Q: What are the two sequences?

A: The target is a DUF1697 domain-containing protein from Flavobacteriaceae, or possibly one domain of it: MQAHIAFLRGINVAGKKKFPKAEQVATLNKLGFKKPKVYLHTGNWIFDTSEKDVASKISEAITKKYGWDVPVLVKTASEIETIVQNCPFSEEKKIKSYFTLLHQPPQQELIKAIDPKAYPNEEFHITPYCVYFYSETGYGRTKCNNNFFETKLKVSATTRNYKTMMKVLELTT

The starting design is a 70-residue minibinder: MKGIDYELEPPTEANPEAERQAFILSSEEKIPKEFAKAVAAELLRKIFKDHKASVFMIDKNEWRILLSRK

Co-folded model of the target and the binder:
Amino acid sequence: MQAHIAFLRGINVAGKKKFPKAEQVATLNKLGFKKPKVYLHTGNWIFDTSEKDVASKISEAITKKYGWDVPVLVKTASEIETIVQNCPFSEEKKIKSYFTLLHQPPQQELIKAIDPKAYPNEEFHITPYCVYFYSETGYGRTKCNNNFFETKLKVSATTRNYKTMMKVLELTT
Amino acid sequence: MKGIDYELEPPTEANPEAERQAFILSSEEKIPKEFAKAVAAELLRKIFKDHKASVFMIDKNEWRILLSRK
């Protein structure tokens, strides 16, 4: 039995896939996990399980109830903790940074094709599991957003800020 | 722990049998990373002998110490 975090991709965006927190809680509670919790409206689900194929179980439940195709990334709390620990930024930048969690490891040649020097106002570091991203001007004005990395790396991705990453880890305790 | 007055929440008598445990380390002063690591090491030495620890800054005065069983 381990603590897990599920991240839902692309709910409550631009008036689409309207999934209020109360409905997220109701959906999660029907899945039989232990200690179920939902943080914010953006699809951060925390729970204990020993089950396998958890991402499929969640995505299928959402499809059955709402008809949406929602990509779901599931990691153990230990995996998320390691991802945050491996952030290469200074502590001051890290707390203002973003974590683009890659649903599958991308092909290495696609990673090598992205030149960070082409984006001088933005700092990012790509690993197989996560792109670490920092911008002085803030995430909302960046060219290197979630969609950018999905397109370049040809994998699904879900982005969360440092505060959310820390909060979901705290909720696993 | 020398040189910084700090608070640790919850008290250090938290459940050492827990699979995962979090502490809030806070101070009116800036807390260097090495200080947060030293507080975490003391928790491992005295209370959470079968755990490993990670420290995460929230702000210059506030850290999270996450303990997980090995």

Q: Where do they meet?

A: Mostly on the target's helices, where V84, I95, Y162, M166 and L169 offer nonpolar surface beside acidic E81, E91 and E170. The binder faces them mainly with its strands. All structures and outcomes here are predictions, with no experimental measurements behind them.

Q: Start with E19R+L66F+S68R. Binder E19 has no steady contact, L66 rests on target L169, and S68 grazes target E81. Gain, loss, or wash?

A: A large predicted gain, so this mutant becomes the baseline. F66 covers both L169 and E170, and R68 forms a salt bridge with E81. R19 finds no steady partner, and binder R20 loses its contact with target T173. Broader packing and added positive charge plausibly help, but no single substitution can take the credit.

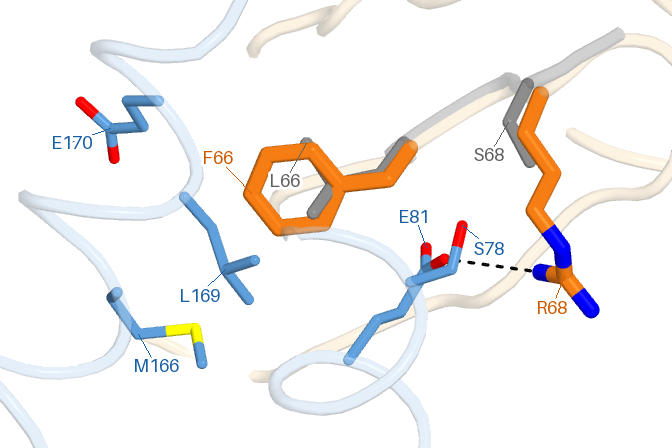
L66F and S68R near target E81, L169 and E170, with old side chains gray, new ones orange and target residues blue. Throughout, dashed lines are the polar contacts of just the one model drawn; the text goes by what most predictions agree on, which may be fewer bonds.

Q: Binder S54 lies against target E81 and hydrogen-bonds to Q85. Suppose S54R were present. Would the binder be poorer?

A: Yes, much poorer by prediction. The mutant has no reliable placement on the target. Arginine may be too long to replace serine's close hydrogen bond.

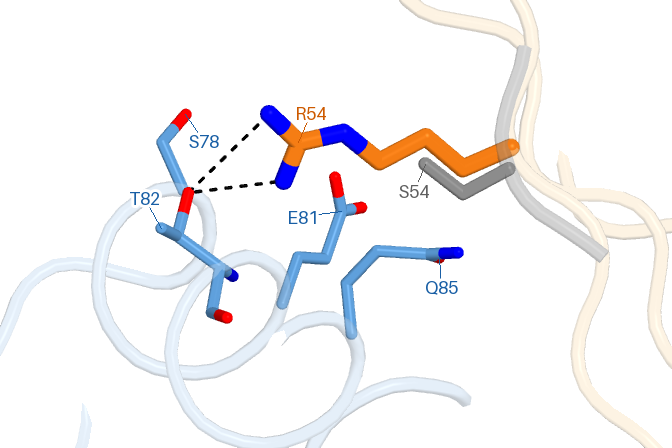
S54R with target S78, E81, T82 and Q85.

Q: Binder F56 nestles among target E81, V84, Q85 and M166. Should F56L go into the affinity-maturation round?

A: No, it is predicted to undermine binding severely, and no dependable binding position emerges. Leucine is still hydrophobic, but probably cannot fill the space the flat ring occupies.

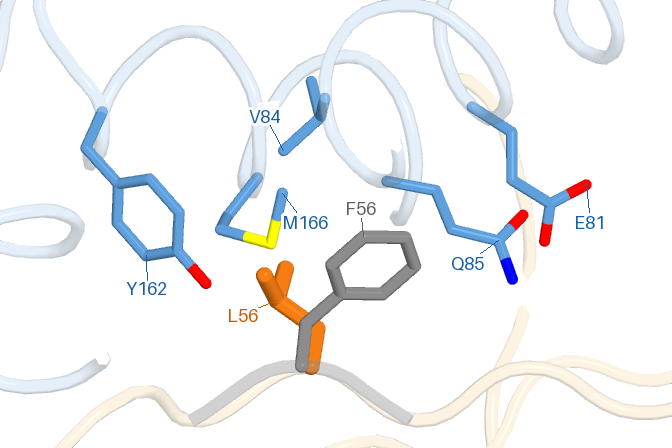
F56L laid onto the baseline's pose, with target E81, V84, Q85 and M166.

Q: Binder E28 sits in a loop with no lasting target contact. Is the interaction likely to be reinforced by E28D?

A: No, it is predicted to stay about the same, and the baseline stands. D28 also makes no steady contact, though binder S54 stops packing against target E81. Keeping the same charge away from the interface presumably changes little.

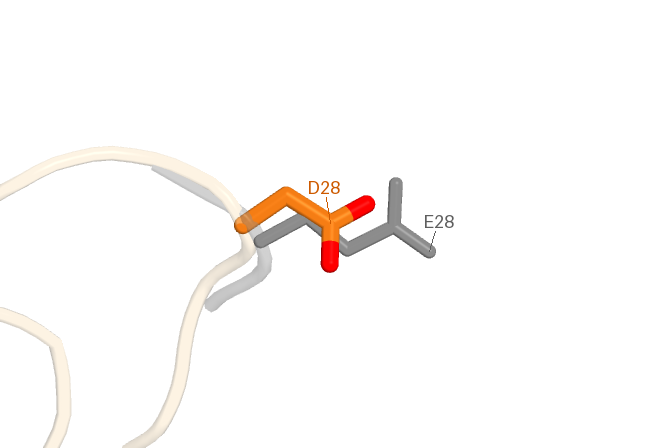
E28D, with no target residue close enough to draw.

Q: Binder M57 touches target E91 and I95, and its backbone hydrogen-bonds to Y162. Tighter or looser binding after M57P?

A: Looser, in the prediction. P57 keeps those contacts and adds target K94, so lost contacts are not the explanation. Proline's rigid ring may sit poorly in the strand.

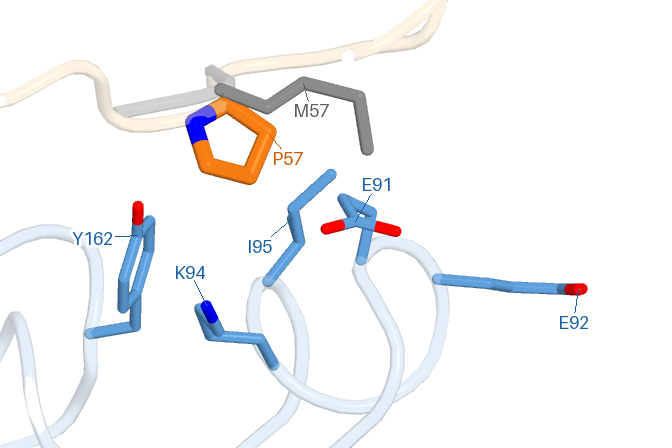
M57P with target E91, K94, I95 and Y162.

Q: What about M57I, against the same E91, I95 and Y162? Gain, loss, or wash?

A: A large predicted loss. I57 keeps those partners, but binder K33 stops packing on target E91, and binder S54 loses its hydrogen bond to Q85. Both replacements are shorter and stiffer than methionine, so its flexible reach may matter.

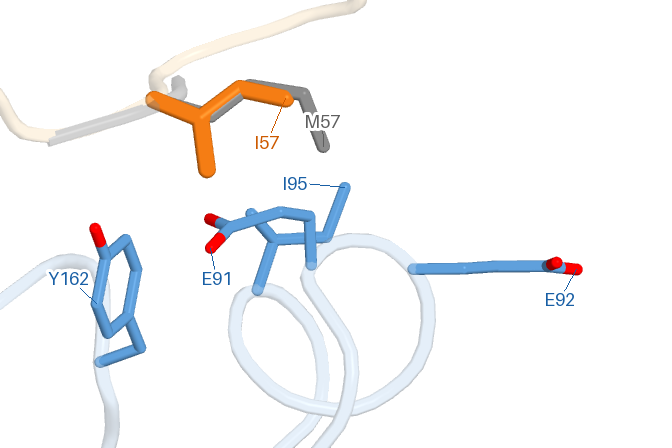
M57I with target E91, E92, I95 and Y162.

Q: Suppose S54Q+F56L+R64Q were present. Binder S54 bonds to target Q85, F56 sits against V84 and M166, and R64 pairs with E170. Would the binder be poorer?

A: Yes, far poorer in the model, with no trustworthy pose. F56L does that alone, so the effects of the two glutamines cannot be separated out.

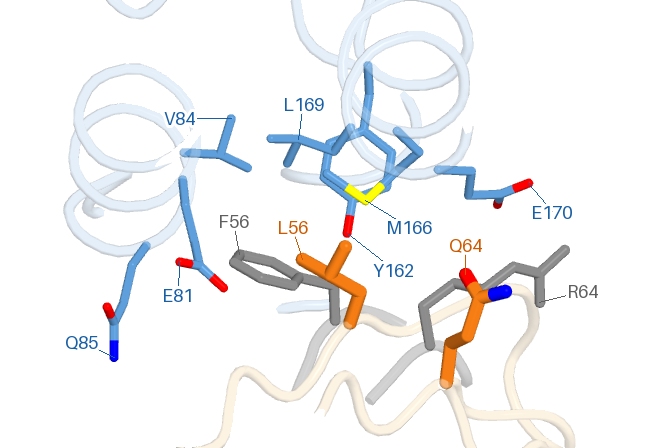
F56L and R64Q laid onto the baseline's pose, with target V84, Q85, M166 and E170.

Q: Binder I58 leans on target M166. Should I58Q go into the maturation round?

A: No, it is expected to weaken binding. Q58 still touches M166, but a polar amide is probably a worse partner for methionine than isoleucine's hydrocarbon.

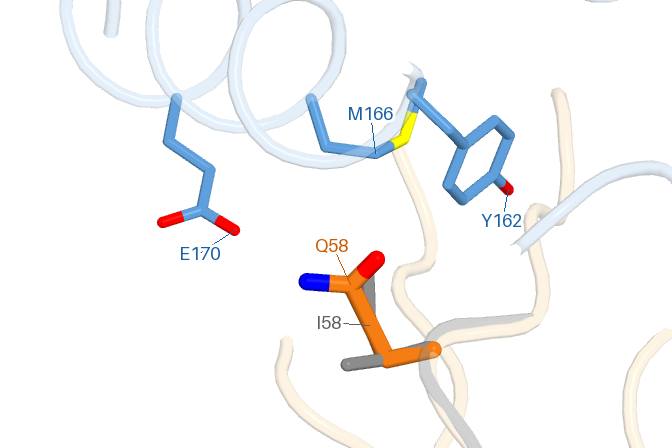
I58Q with target Y162, M166 and E170.

Q: Binder Q21 brushes target T173, F56 contacts E81, V84, Q85 and M166, and F66 covers L169 and E170. Is Q21Y+F56W+F66Y likely to reinforce the interaction?

A: No, it is predicted to undermine it badly, leaving the pose uncertain. The bulkier aromatics may crowd the interface, though none of these substitutions appears alone.

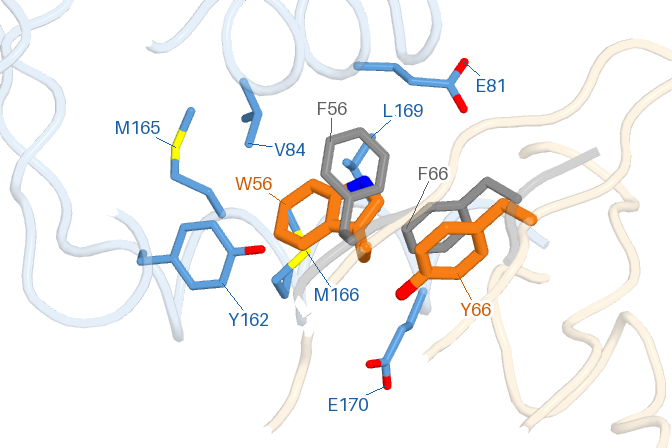
F56W and F66Y laid onto the baseline's pose, with target V84, M166, L169 and E170.

Q: Binder R64 lies along target E170 and forms a salt bridge with it. Tighter or looser after R64H?

A: Much looser by prediction, with no well-defined docking. Histidine is shorter and mostly uncharged at neutral pH, so it probably cannot sustain that pairing.

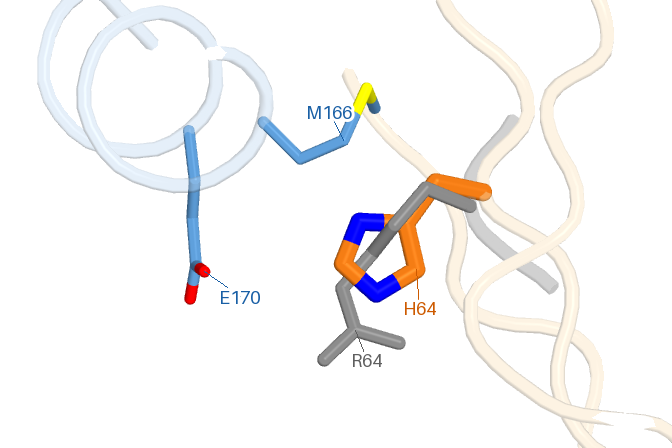
R64H with target M166 and E170.

Q: Back to binder F56, amid target E81, V84, Q85 and M166. A quick check on F56D: gain, loss, or wash?

A: A large computed loss, again without a reliable pose. Aspartate gives up the ring, as leucine does, and would also put negative charge near E81 and nonpolar side chains.

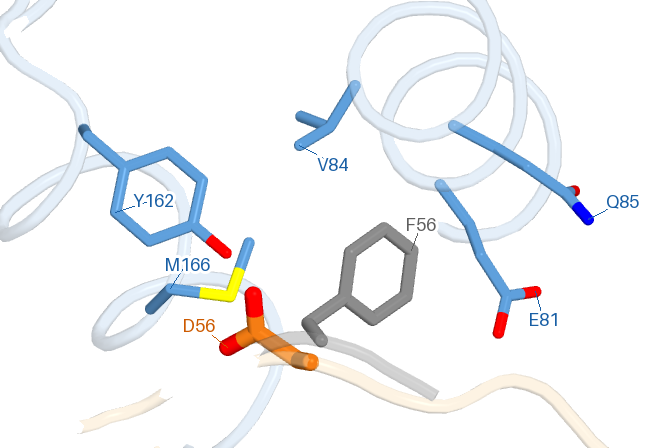
F56D laid onto the baseline's pose, with target E81, V84, Q85 and M166.

Q: Binder R20 rests on target A77, forms a salt bridge with E81 and hydrogen-bonds to T172. Would the binder be poorer with R20K?

A: Yes, far poorer as modelled. K20 only skims A77 and T172, losing both the salt bridge and the hydrogen bond, and binder S54 stops packing on E81. Charge alone seems insufficient: arginine's broad guanidinium group can engage several partners at once.

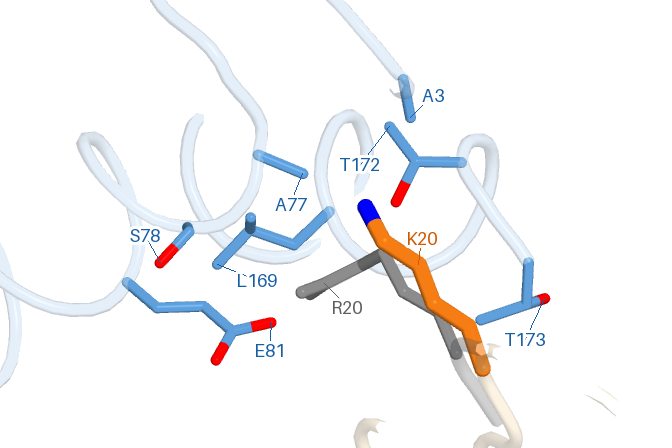
R20K with target A77, E81, T172 and T173.

Q: Binder P11 is a loop residue without steady target contact. Should P11V go into the maturation round?

A: Yes, it is predicted to boost binding and joins the baseline. V11 lightly touches target E170 and T173, while binder K33 and W63 stop packing on target E91. These contacts hardly explain the gain; removing proline may let the loop settle differently.

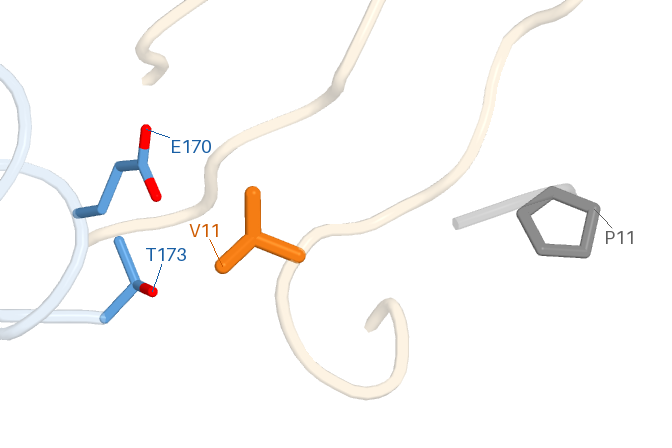
P11V near target E170 and T173, with the old binder laid onto the new pose.

Q: On this baseline, binder S54 packs against and hydrogen-bonds to target E81 and Q85. Is S54R likely to reinforce the interaction here?

A: No, the prediction is weaker binding. This time R54 has a defined position, forming a salt bridge with E81 and a hydrogen bond to target T82, but it loses Q85. Its loss on both backgrounds suggests that serine's compact fit is worth more than added charge.

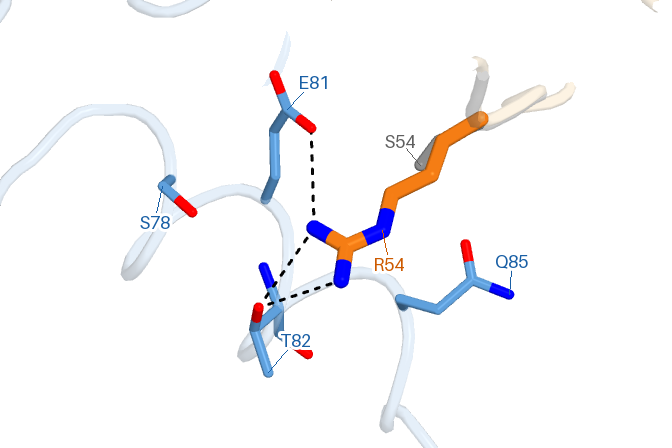
S54R with target S78, E81, T82 and Q85.

Q: Binder I24 is on a strand, with no persistent target contact. Tighter or looser after I24R?

A: Tighter by prediction, so it is kept. R24 makes no steady contact either, leaving the gain unexplained by contacts. Longer-range attraction to the acidic site is one possibility.

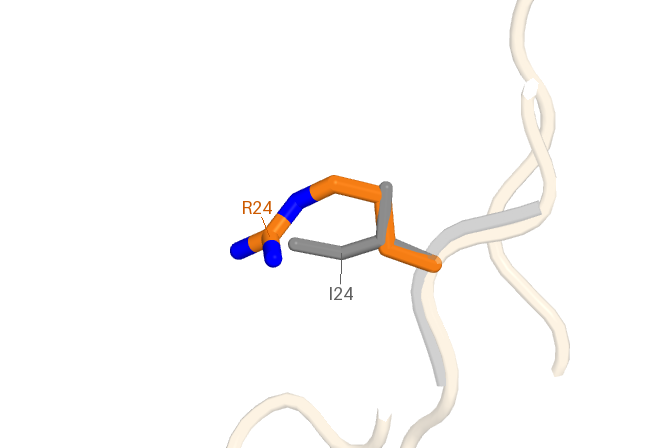
I24R, with no target residue near enough to show.

Q: Which design comes out best overall?

A: The one carrying P11V+E19R+I24R+L66F+S68R, predicted to bind far better than the start, with a confidently modelled interface: MKGIDYELEPVTEANPEARRQAFRLSSEEKIPKEFAKAVAAELLRKIFKDHKASVFMIDKNEWRIFLRRK

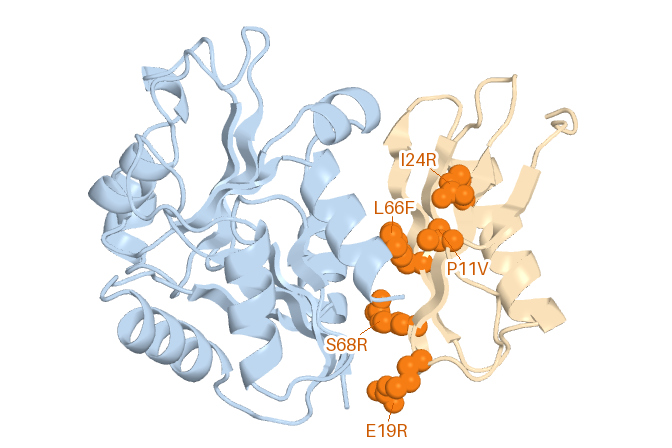
The final complex, with the target pale blue, the binder pale orange and side chains that differ from the start as orange spheres.

Q: What does this target want from a binder?

A: The predictions favor a hydrophobic center on the binder: phenylalanine at 56 against target V84 and M166, flexible methionine at 57 against I95, and nonpolar isoleucine at 58 against M166. Around it, they favor arginines at 20 and 64 for target E81 and E170, and a small serine at 54 for E81 and Q85.

Binder F66, over target L169, is supported only as part of a combination. So is R68, whose salt bridge is not among the final contacts. Binder V11 and R24 are favored despite little or no direct contact.

The predictions argue against shrinking or charging F56, stiffening M57, making I58 polar, putting arginine at 54, or trading R20 for lysine or R64 for histidine.